# Side-chain changes in an antibody against a DUF3253 protein

The site on this DUF3253 domain-containing protein, from a Solirubrobacterales bacterium, posed a problem of mixed chemistry. Its helices and loops presented acidic, basic and nonpolar side chains together, so an antibody Fv reaching for one kind often met another. All structures and binding effects described here were computed predictions, never measured.

Target sequence: MATHSYIEAGIEEIVRVLRGSRVLTRQRLDEALNASDWPDGMFEAALRRAVEQGRVRRLQDGLLEIGSDEWV

Starting Fv: VH: EVQLLESGGGLVQPGGSLRLSCAASGFTFNNNDMGWVRQAPGKGLEWVSSIWNIGDATYYADSVKGRFTISRDNSKNTLYLQMNSLRAEDTAVYYCAKRPSFFSKDNAGYWGQGTLVTVSS VL: DIQMTQSPSSLSASVGDRVTITCRASQYIYYSLNWYQQKPGKAPKLLIYSADFLESGVPSRFSGSGSGTDFTLTISSLQPEDFATYYCQQIYRYPYTFGQGTKVEIK

Computed backbone of the complex, before any changes:
């Protein structure tokens, strides 16, 4: 059994994609991660948690940006 | 069943070019990031390149940047690696790899059996 | 670049032994680590992804643990088919570097 939650694994997938591109539309992020295949509510929960942690920033116009501590 | 079948390897002189192909089947190719990993004889694994699922982002190891180009044709379920200006240190078995996609229907990671590229005079 | 250092480089063990292989990242990588098995003359095979999730079809005697910089692959009871070389790979940041490998041999 895994020692961390599926939400934590989902956060890492979201951050990994944004680290590669720095900024994406929500739609492009969904496509990159096949978000429709995730269990109901899991993608939203992971994204919300990533934003709460400062690992992802919500910008205007639906854009998402990698957090400053993740950007190097 | 998932299959990744590499081809295009062979013997080539320094400065030459080769194009590797990887025919994919058994999964939804355009939903999955792909990559190339190489292994020099008797050595460990080295990541070479990655390409995102619809081909809109590509990444390269510094050792191959500017010389190698990764691409994909999602209509043919095929991944490519164009290798130019080949050097002796590029000699390796080249593996096509599907990255595991967490929560995806095609979540498993797979590797092909590899194709040998030998660069020598 | 993130360096991945495996320990030990090689080990000898008997069938039934508990085997532990470690992998250390030079930077914090959260859970972004995969483990692979490679037998001589064969392609690598994914065992563990996201540090501790077991790939489908991989026997439950394999487990992964760790986060941040220190990670462990454990084989709870070594079987004859487990004699192979094992690699970790970070997928936190390009370039996605591998450890140098750990060869597990029969004692």
């Amino acid at each position: 059994m895994a020692t961390h939650s599926y939400i934590e694994a989902g956060i890492e997938e979201i951050v990994r994609v944004l680290r590669g591109s720095r900024v994406l539309t929500r739609q492009r992020l969904d496509e990159a991660l096949n978000a429709s295949d995730w269990p109901d509510g899991m993608f939203e929960a992971a994204l919300r948690r990533a934003v709460e942690q400062g690992r992802v920033r919500r910008l205007q116009d639906g854009l998402l940006e990698i957090g400053s501590d993740e950007w190097v | 069943e998932v299959q990744l079948l590499e081809s295009g390897g062979g013997l080539v002189q320094p400065g030459g070019s080769l194009r590797l192909s990887c025919a994919a089947s058994g999964f939804t190719f355009n939903n999955n990031d792909m990559g190339w990993v190489r292994q020099a004889p008797g050595k460990g694994l080295e990541w070479v390149s990655s390409i995102w699922n619809i081909g809109d982002a590509t990444y390269y190891a510094d050792s191959v940047k500017g010389r190698f180009t990764i691409s994909r044709d999602n209509s043919k379920n095929t991944l490519y690696l164009q290798m130019n200006s080949l050097r002796a240190e590029d000699t390796a078995v080249y593996y096509c790899a599907k990255r595991p996609s967490f929560f995806s229907k095609d979540n498993a990671g797979y590797w092909g059996q590899g194709t040998l590229v030998t660069v020598s005079s | 670049d993130i360096q991945m250092t495996q320990s030990p480089s090689s080990l000898s063990a008997s069938v039934g032994d508990r085997v532990t292989i470690t992998c250390r990242a030079s930077q914090y990588i959260y859970y972004s680590l995969n483990w692979y098995q490679q037998k001589p003359g064969k392609a690598p095979k994914l065992l563990i992804y996201s540090a501790d999730f077991l790939e489908s079809g991989v026997p439950s005697r394999f487990s992964g643990s760790g986060s941040g910089t220190d990670f462990t692959l454990t084989i709870s009871s070594l079987q004859p088919e487990d004699f192979a070389t094992y690699y970790c790979q970070q997928i936190y940041r390009y370039p996605y570097t591998f450890g140098q490998g750990t060869k597990v041999e029969i004692k």

The prefixes H: and L: mark the antibody's heavy and light chains, and target residues have none. Numbering is sequential along each chain. Each mutant was compared with the parent sequence, the best design up to that point.

## F to Y at position H:102 and F to A at position H:103

This mutant ranked far worse and was dropped. In CDR-H3, H:F102 had rested against Y6 and A9, and H:F103 against Y6, G10, W38, P39 and M42. The mutant could not be placed reliably, so lost nonpolar packing was only a plausible explanation.

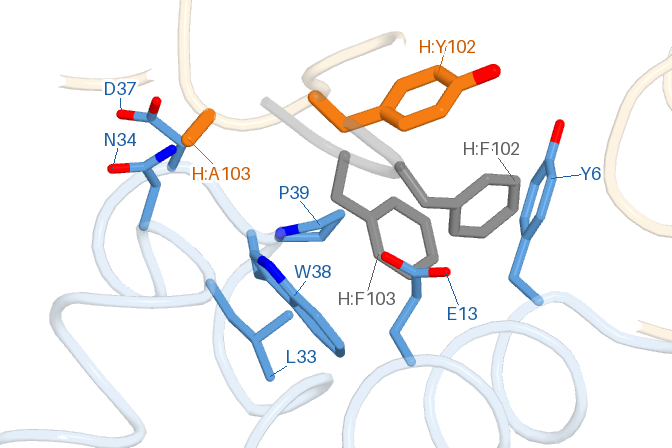
H:Y102 and H:A103 overlaid on the parent pose near Y6, W38 and P39, with old side chains gray, new ones orange and target residues blue. In every panel, a dashed line is a polar contact in that particular model; a bond that most other predictions lack is treated as absent in the text.

## N to R at position H:31 and A to V at position H:57

Predicted affinity was higher, and both changes entered the parent sequence. In CDR-H1, H:R31 kept the backbone hydrogen bond to N34 and added a salt bridge to D37. H:V57 in CDR-H2 only grazed S21, making the new charge pair the likelier cause.

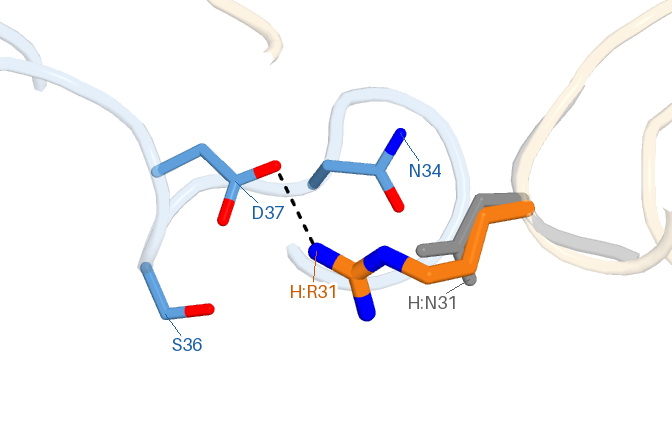
N to R at position H:31, with N34, S36 and D37.

## W to L at position H:52 and A to G at position H:108

The pair was computed to be favorable and was carried forward. H:W52 in CDR-H2 had covered V17, L24, R28 and A32, whereas leucine made no lasting contact, nor did either residue at H:108. H:I54 gained packing on L24 and A32, suggesting that removing the bulky ring let the loop settle differently.

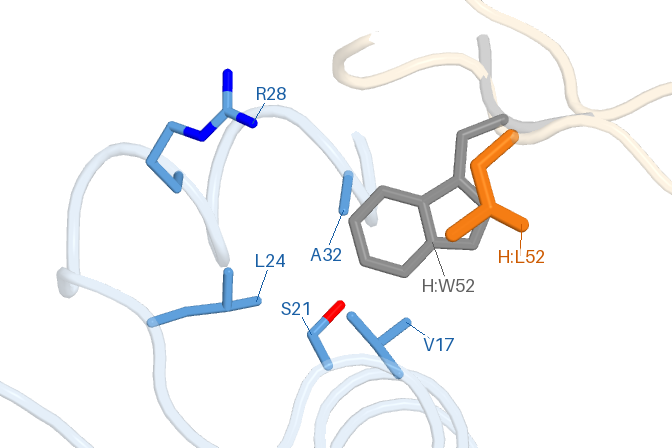
W to L at position H:52, with V17, L24, R28 and A32.

## Y to S at position L:31 and R to D at position L:93

The ranking was essentially unchanged, and the parent sequence stayed. Serine gave up CDR-L1 packing on H4 of the target. In CDR-L3, aspartate removed a positive charge beside R19 but lost hydrogen bonds to the E70 and W71 backbone. Gains and losses may have cancelled.

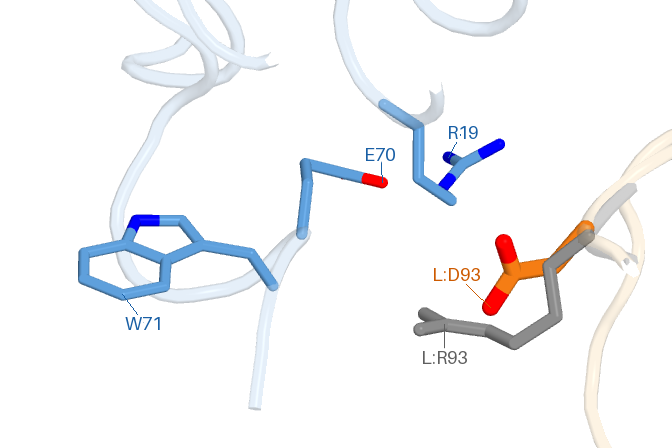
R to D at position L:93, with R19, E70 and W71.

## R to N at position H:99 and F to E at position L:53

The mutant was predicted to bind worse and was discarded. Asparagine lost the CDR-H3 salt bridge to E13. In CDR-L2, glutamate traded the ring's packing on target residues A2, H4, Y6 and A9 for contacts with M1 and the A2 backbone. Either loss could have been responsible.

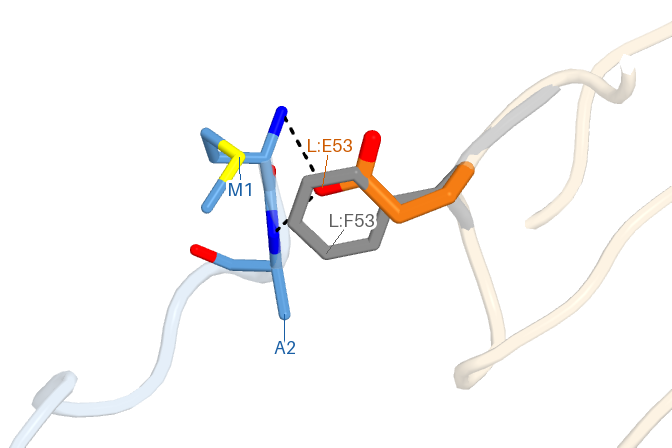
F to E at position L:53 near M1 and A2, with the parent overlaid on the new pose.

## R to I at position H:31 and R to G at position H:99

By the model, this mutant was far less likely to bind, and it was not kept. The arginines had paired with D37 and E13, which neither replacement could do. That loss probably mattered, though no dependable structure emerged to show it.

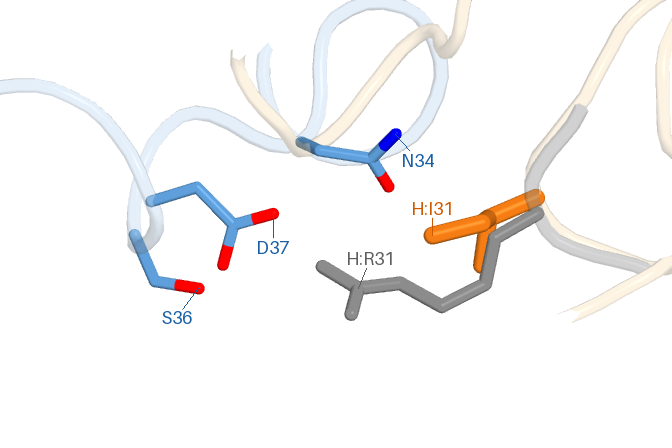
R to I at position H:31, overlaid on the parent pose near N34 and D37.

## R to K at position H:31 and G to N at position H:55

This combination ranked worse, leaving the parent sequence in place. Lysine preserved the charge but not the D37 salt bridge, perhaps lacking the reach of arginine's broad guanidinium group. H:N55 added a hydrogen bond to R28, while neighboring CDR-H2 contacts shifted.

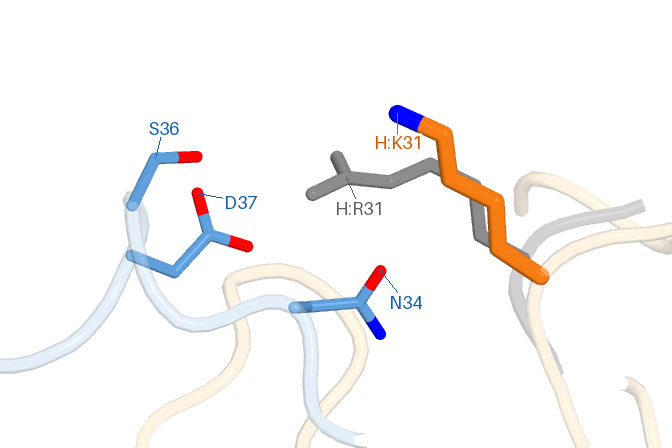
R to K at position H:31, with N34, S36 and D37.

## R to Y at position H:31 and R to N at position L:93

Predicted affinity was lower, so neither change was retained. Tyrosine still lay against N34 but offered D37 no countercharge. L:N93 stayed on R19 without arginine's hydrogen bonds to the E70 and W71 backbone, so both sites lost polar contacts.

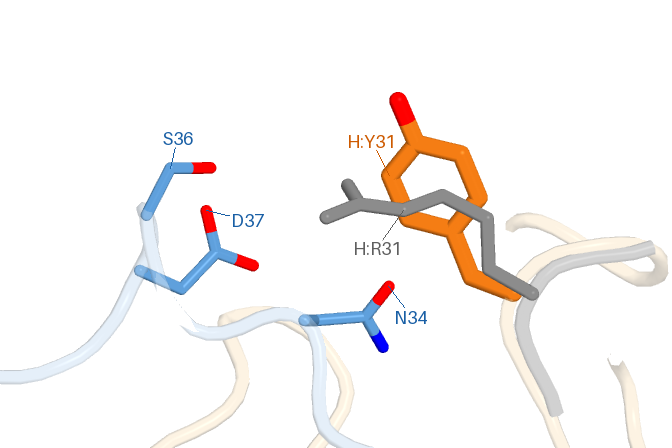
R to Y at position H:31, with N34, S36 and D37.

## Y to S at position L:30 and S to W at position L:32

These CDR-L1 changes were computed to be unfavorable and were set aside. L:Y30 had lain against E12 and R55 and hydrogen-bonded to E70, all of which serine lost. Tryptophan gained packing on E12 and E13, but its bulk may have disturbed CDR-H3, where H:F102 left E13 and H:F103 left Y6.

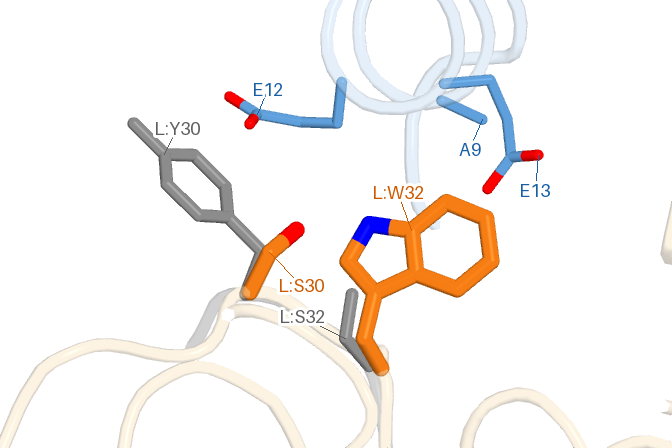
L:S30 and L:W32 near A9, E12 and E13, with the parent overlaid on the new pose.

## F to P at position H:102 and Y to R at position L:30

This mutant was predicted to bind better and became the parent sequence. L:R30 formed a salt bridge with E12, which may have outweighed its closeness to R55 and the lost E70 hydrogen bond. Proline gave up packing on Y6 and A9, so the H:102 ring appeared dispensable here.

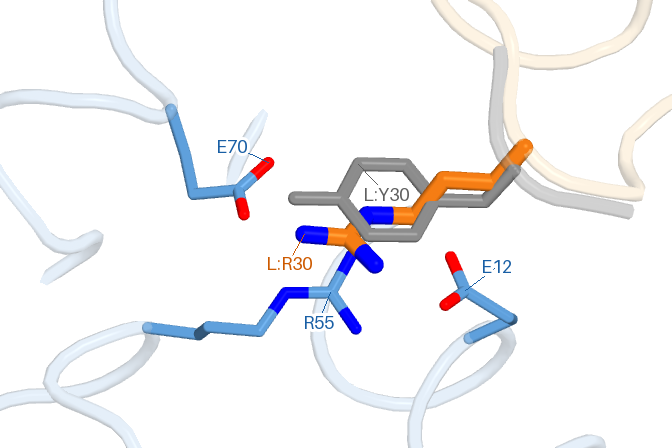
Y to R at position L:30, with E12, R55 and E70.

## F to Y at position H:103 and Y to D at position L:92

Predicted affinity was far lower, and the mutant was dropped. H:Y103 hydrogen-bonded to the Y6 backbone but lost M42, and its hydroxyl may have suited this nonpolar patch poorly. In CDR-L3, L:D92 gained a salt bridge to R19 but lost the E70 hydrogen bond and brought negative charge near E12.

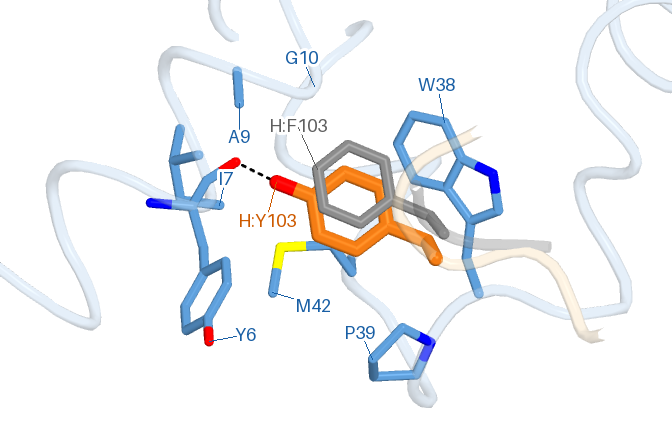
F to Y at position H:103, with Y6, W38 and M42.

## R to M at position H:31 and F to I at position L:53

The pair ranked far worse and was rejected. Methionine touched N34 but lost the hydrogen bonds there and the D37 salt bridge. Isoleucine kept only Y6 from the ring's former partners, suggesting that hydrophobicity could not replace a broad, flat surface.

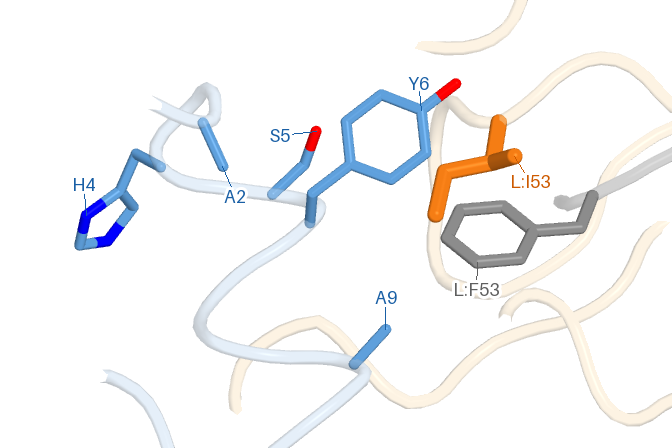
F to I at position L:53, with target residues A2, H4, Y6 and A9.

## F to R at position H:103 and R to D at position L:30

The model judged binding less likely, and the parent sequence stood. H:R103 kept much of the ring's packing but lost M42 and put a charge in nonpolar surroundings. L:D30 switched the salt bridge from E12 to R55. The effects could not be separated.

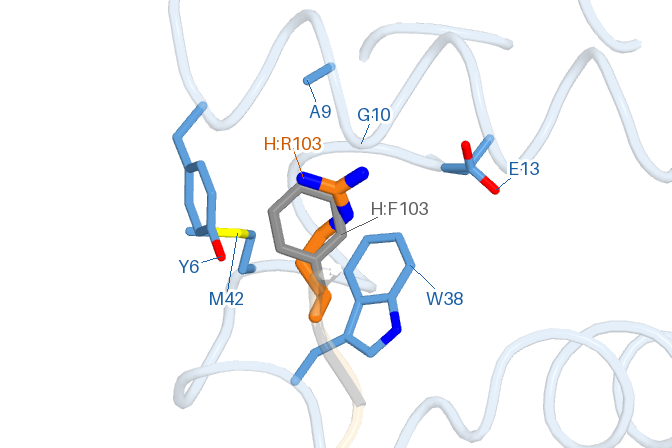
F to R at position H:103, with Y6, A9, W38 and M42.

## G to N at position H:55 and R to L at position L:93

This mutant ranked better, and both changes were adopted. H:N55 hydrogen-bonded to S21 and R28, where glycine had made no stable contact. Leucine lay against R19 and V72 without repelling R19, and H:D33 regained a salt bridge to R16. Asparagine's presence here hinted that lysine at H:31 had caused their earlier joint setback.

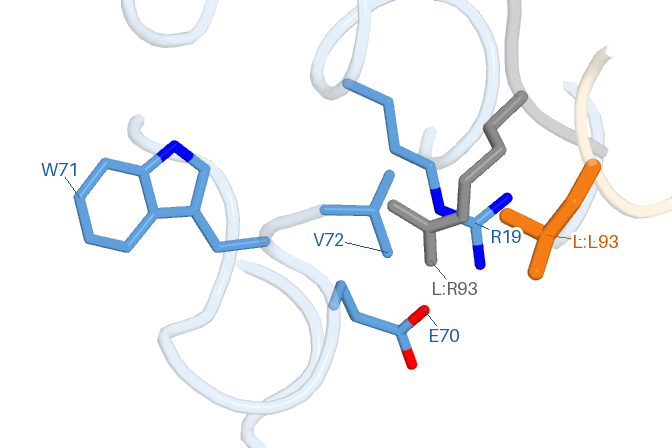
R to L at position L:93, with R19, E70 and V72.

## N to S at position H:53 and D to E at position L:52

These changes were computed to be unfavorable and were not kept. Serine lost the CDR-H2 hydrogen bond to the A32 backbone and scarcely reached that residue. The longer glutamate kept hydrogen bonds to target residues T3 and H4 but may have displaced its neighbors, since L:Y49 lost E13 and L:F53 lost A9.

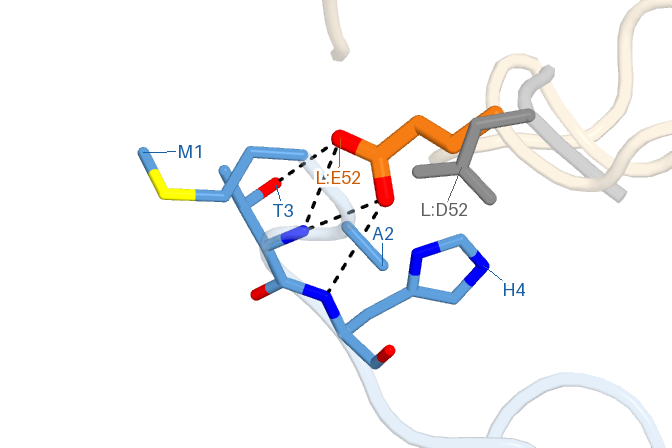
D to E at position L:52, with target residues M1 through H4.

## The resulting design and what the predictions favored

The best design was the mutant that added H:N55 and L:L93 to the retained H:R31, H:L52, H:V57, H:P102, H:G108 and L:R30. It ranked far better than the start, with a confidently predicted interface.

Final Fv: VH: EVQLLESGGGLVQPGGSLRLSCAASGFTFNRNDMGWVRQAPGKGLEWVSSILNINDVTYYADSVKGRFTISRDNSKNTLYLQMNSLRAEDTAVYYCAKRPSPFSKDNGGYWGQGTLVTVSS VL: DIQMTQSPSSLSASVGDRVTITCRASQYIRYSLNWYQQKPGKAPKLLIYSADFLESGVPSRFSGSGSGTDFTLTISSLQPEDFATYYCQQIYLYPYTFGQGTKVEIK

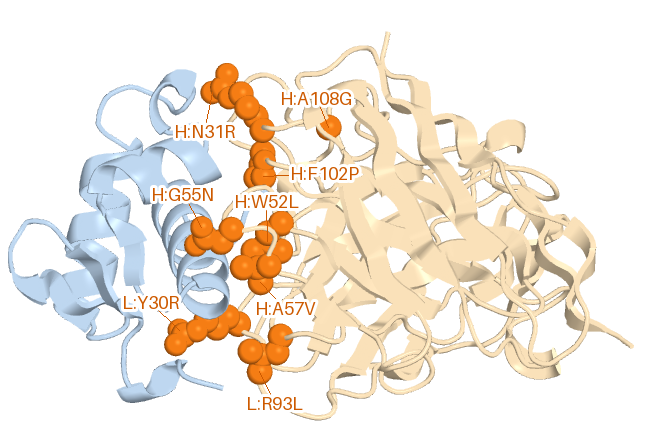
The whole final complex, with the target pale blue, the binder pale orange and changed side chains as orange spheres.

Changes came in pairs, so preferences at single positions remained inferences. The predictions favored arginines facing the target's acids: H:31 at D37, H:99 at E13 and L:30 at E12. Support was strongest at H:31, where every mutant replacing arginine ranked worse, even with lysine.

They also favored phenylalanine at H:103, against Y6, A9, W38 and M42, and at L:53, against the target's N-terminal stretch. Around these, the preferred design used asparagines at H:53 and H:55 and aspartate at L:52 for hydrogen bonds, with an uncharged leucine at L:93 beside R19 and V72.

Large rings were not needed at H:52 or H:102. The predictions disfavored mutants that removed the arginine salt bridges, made H:103 or L:53 smaller or more polar, or placed an acid near E12.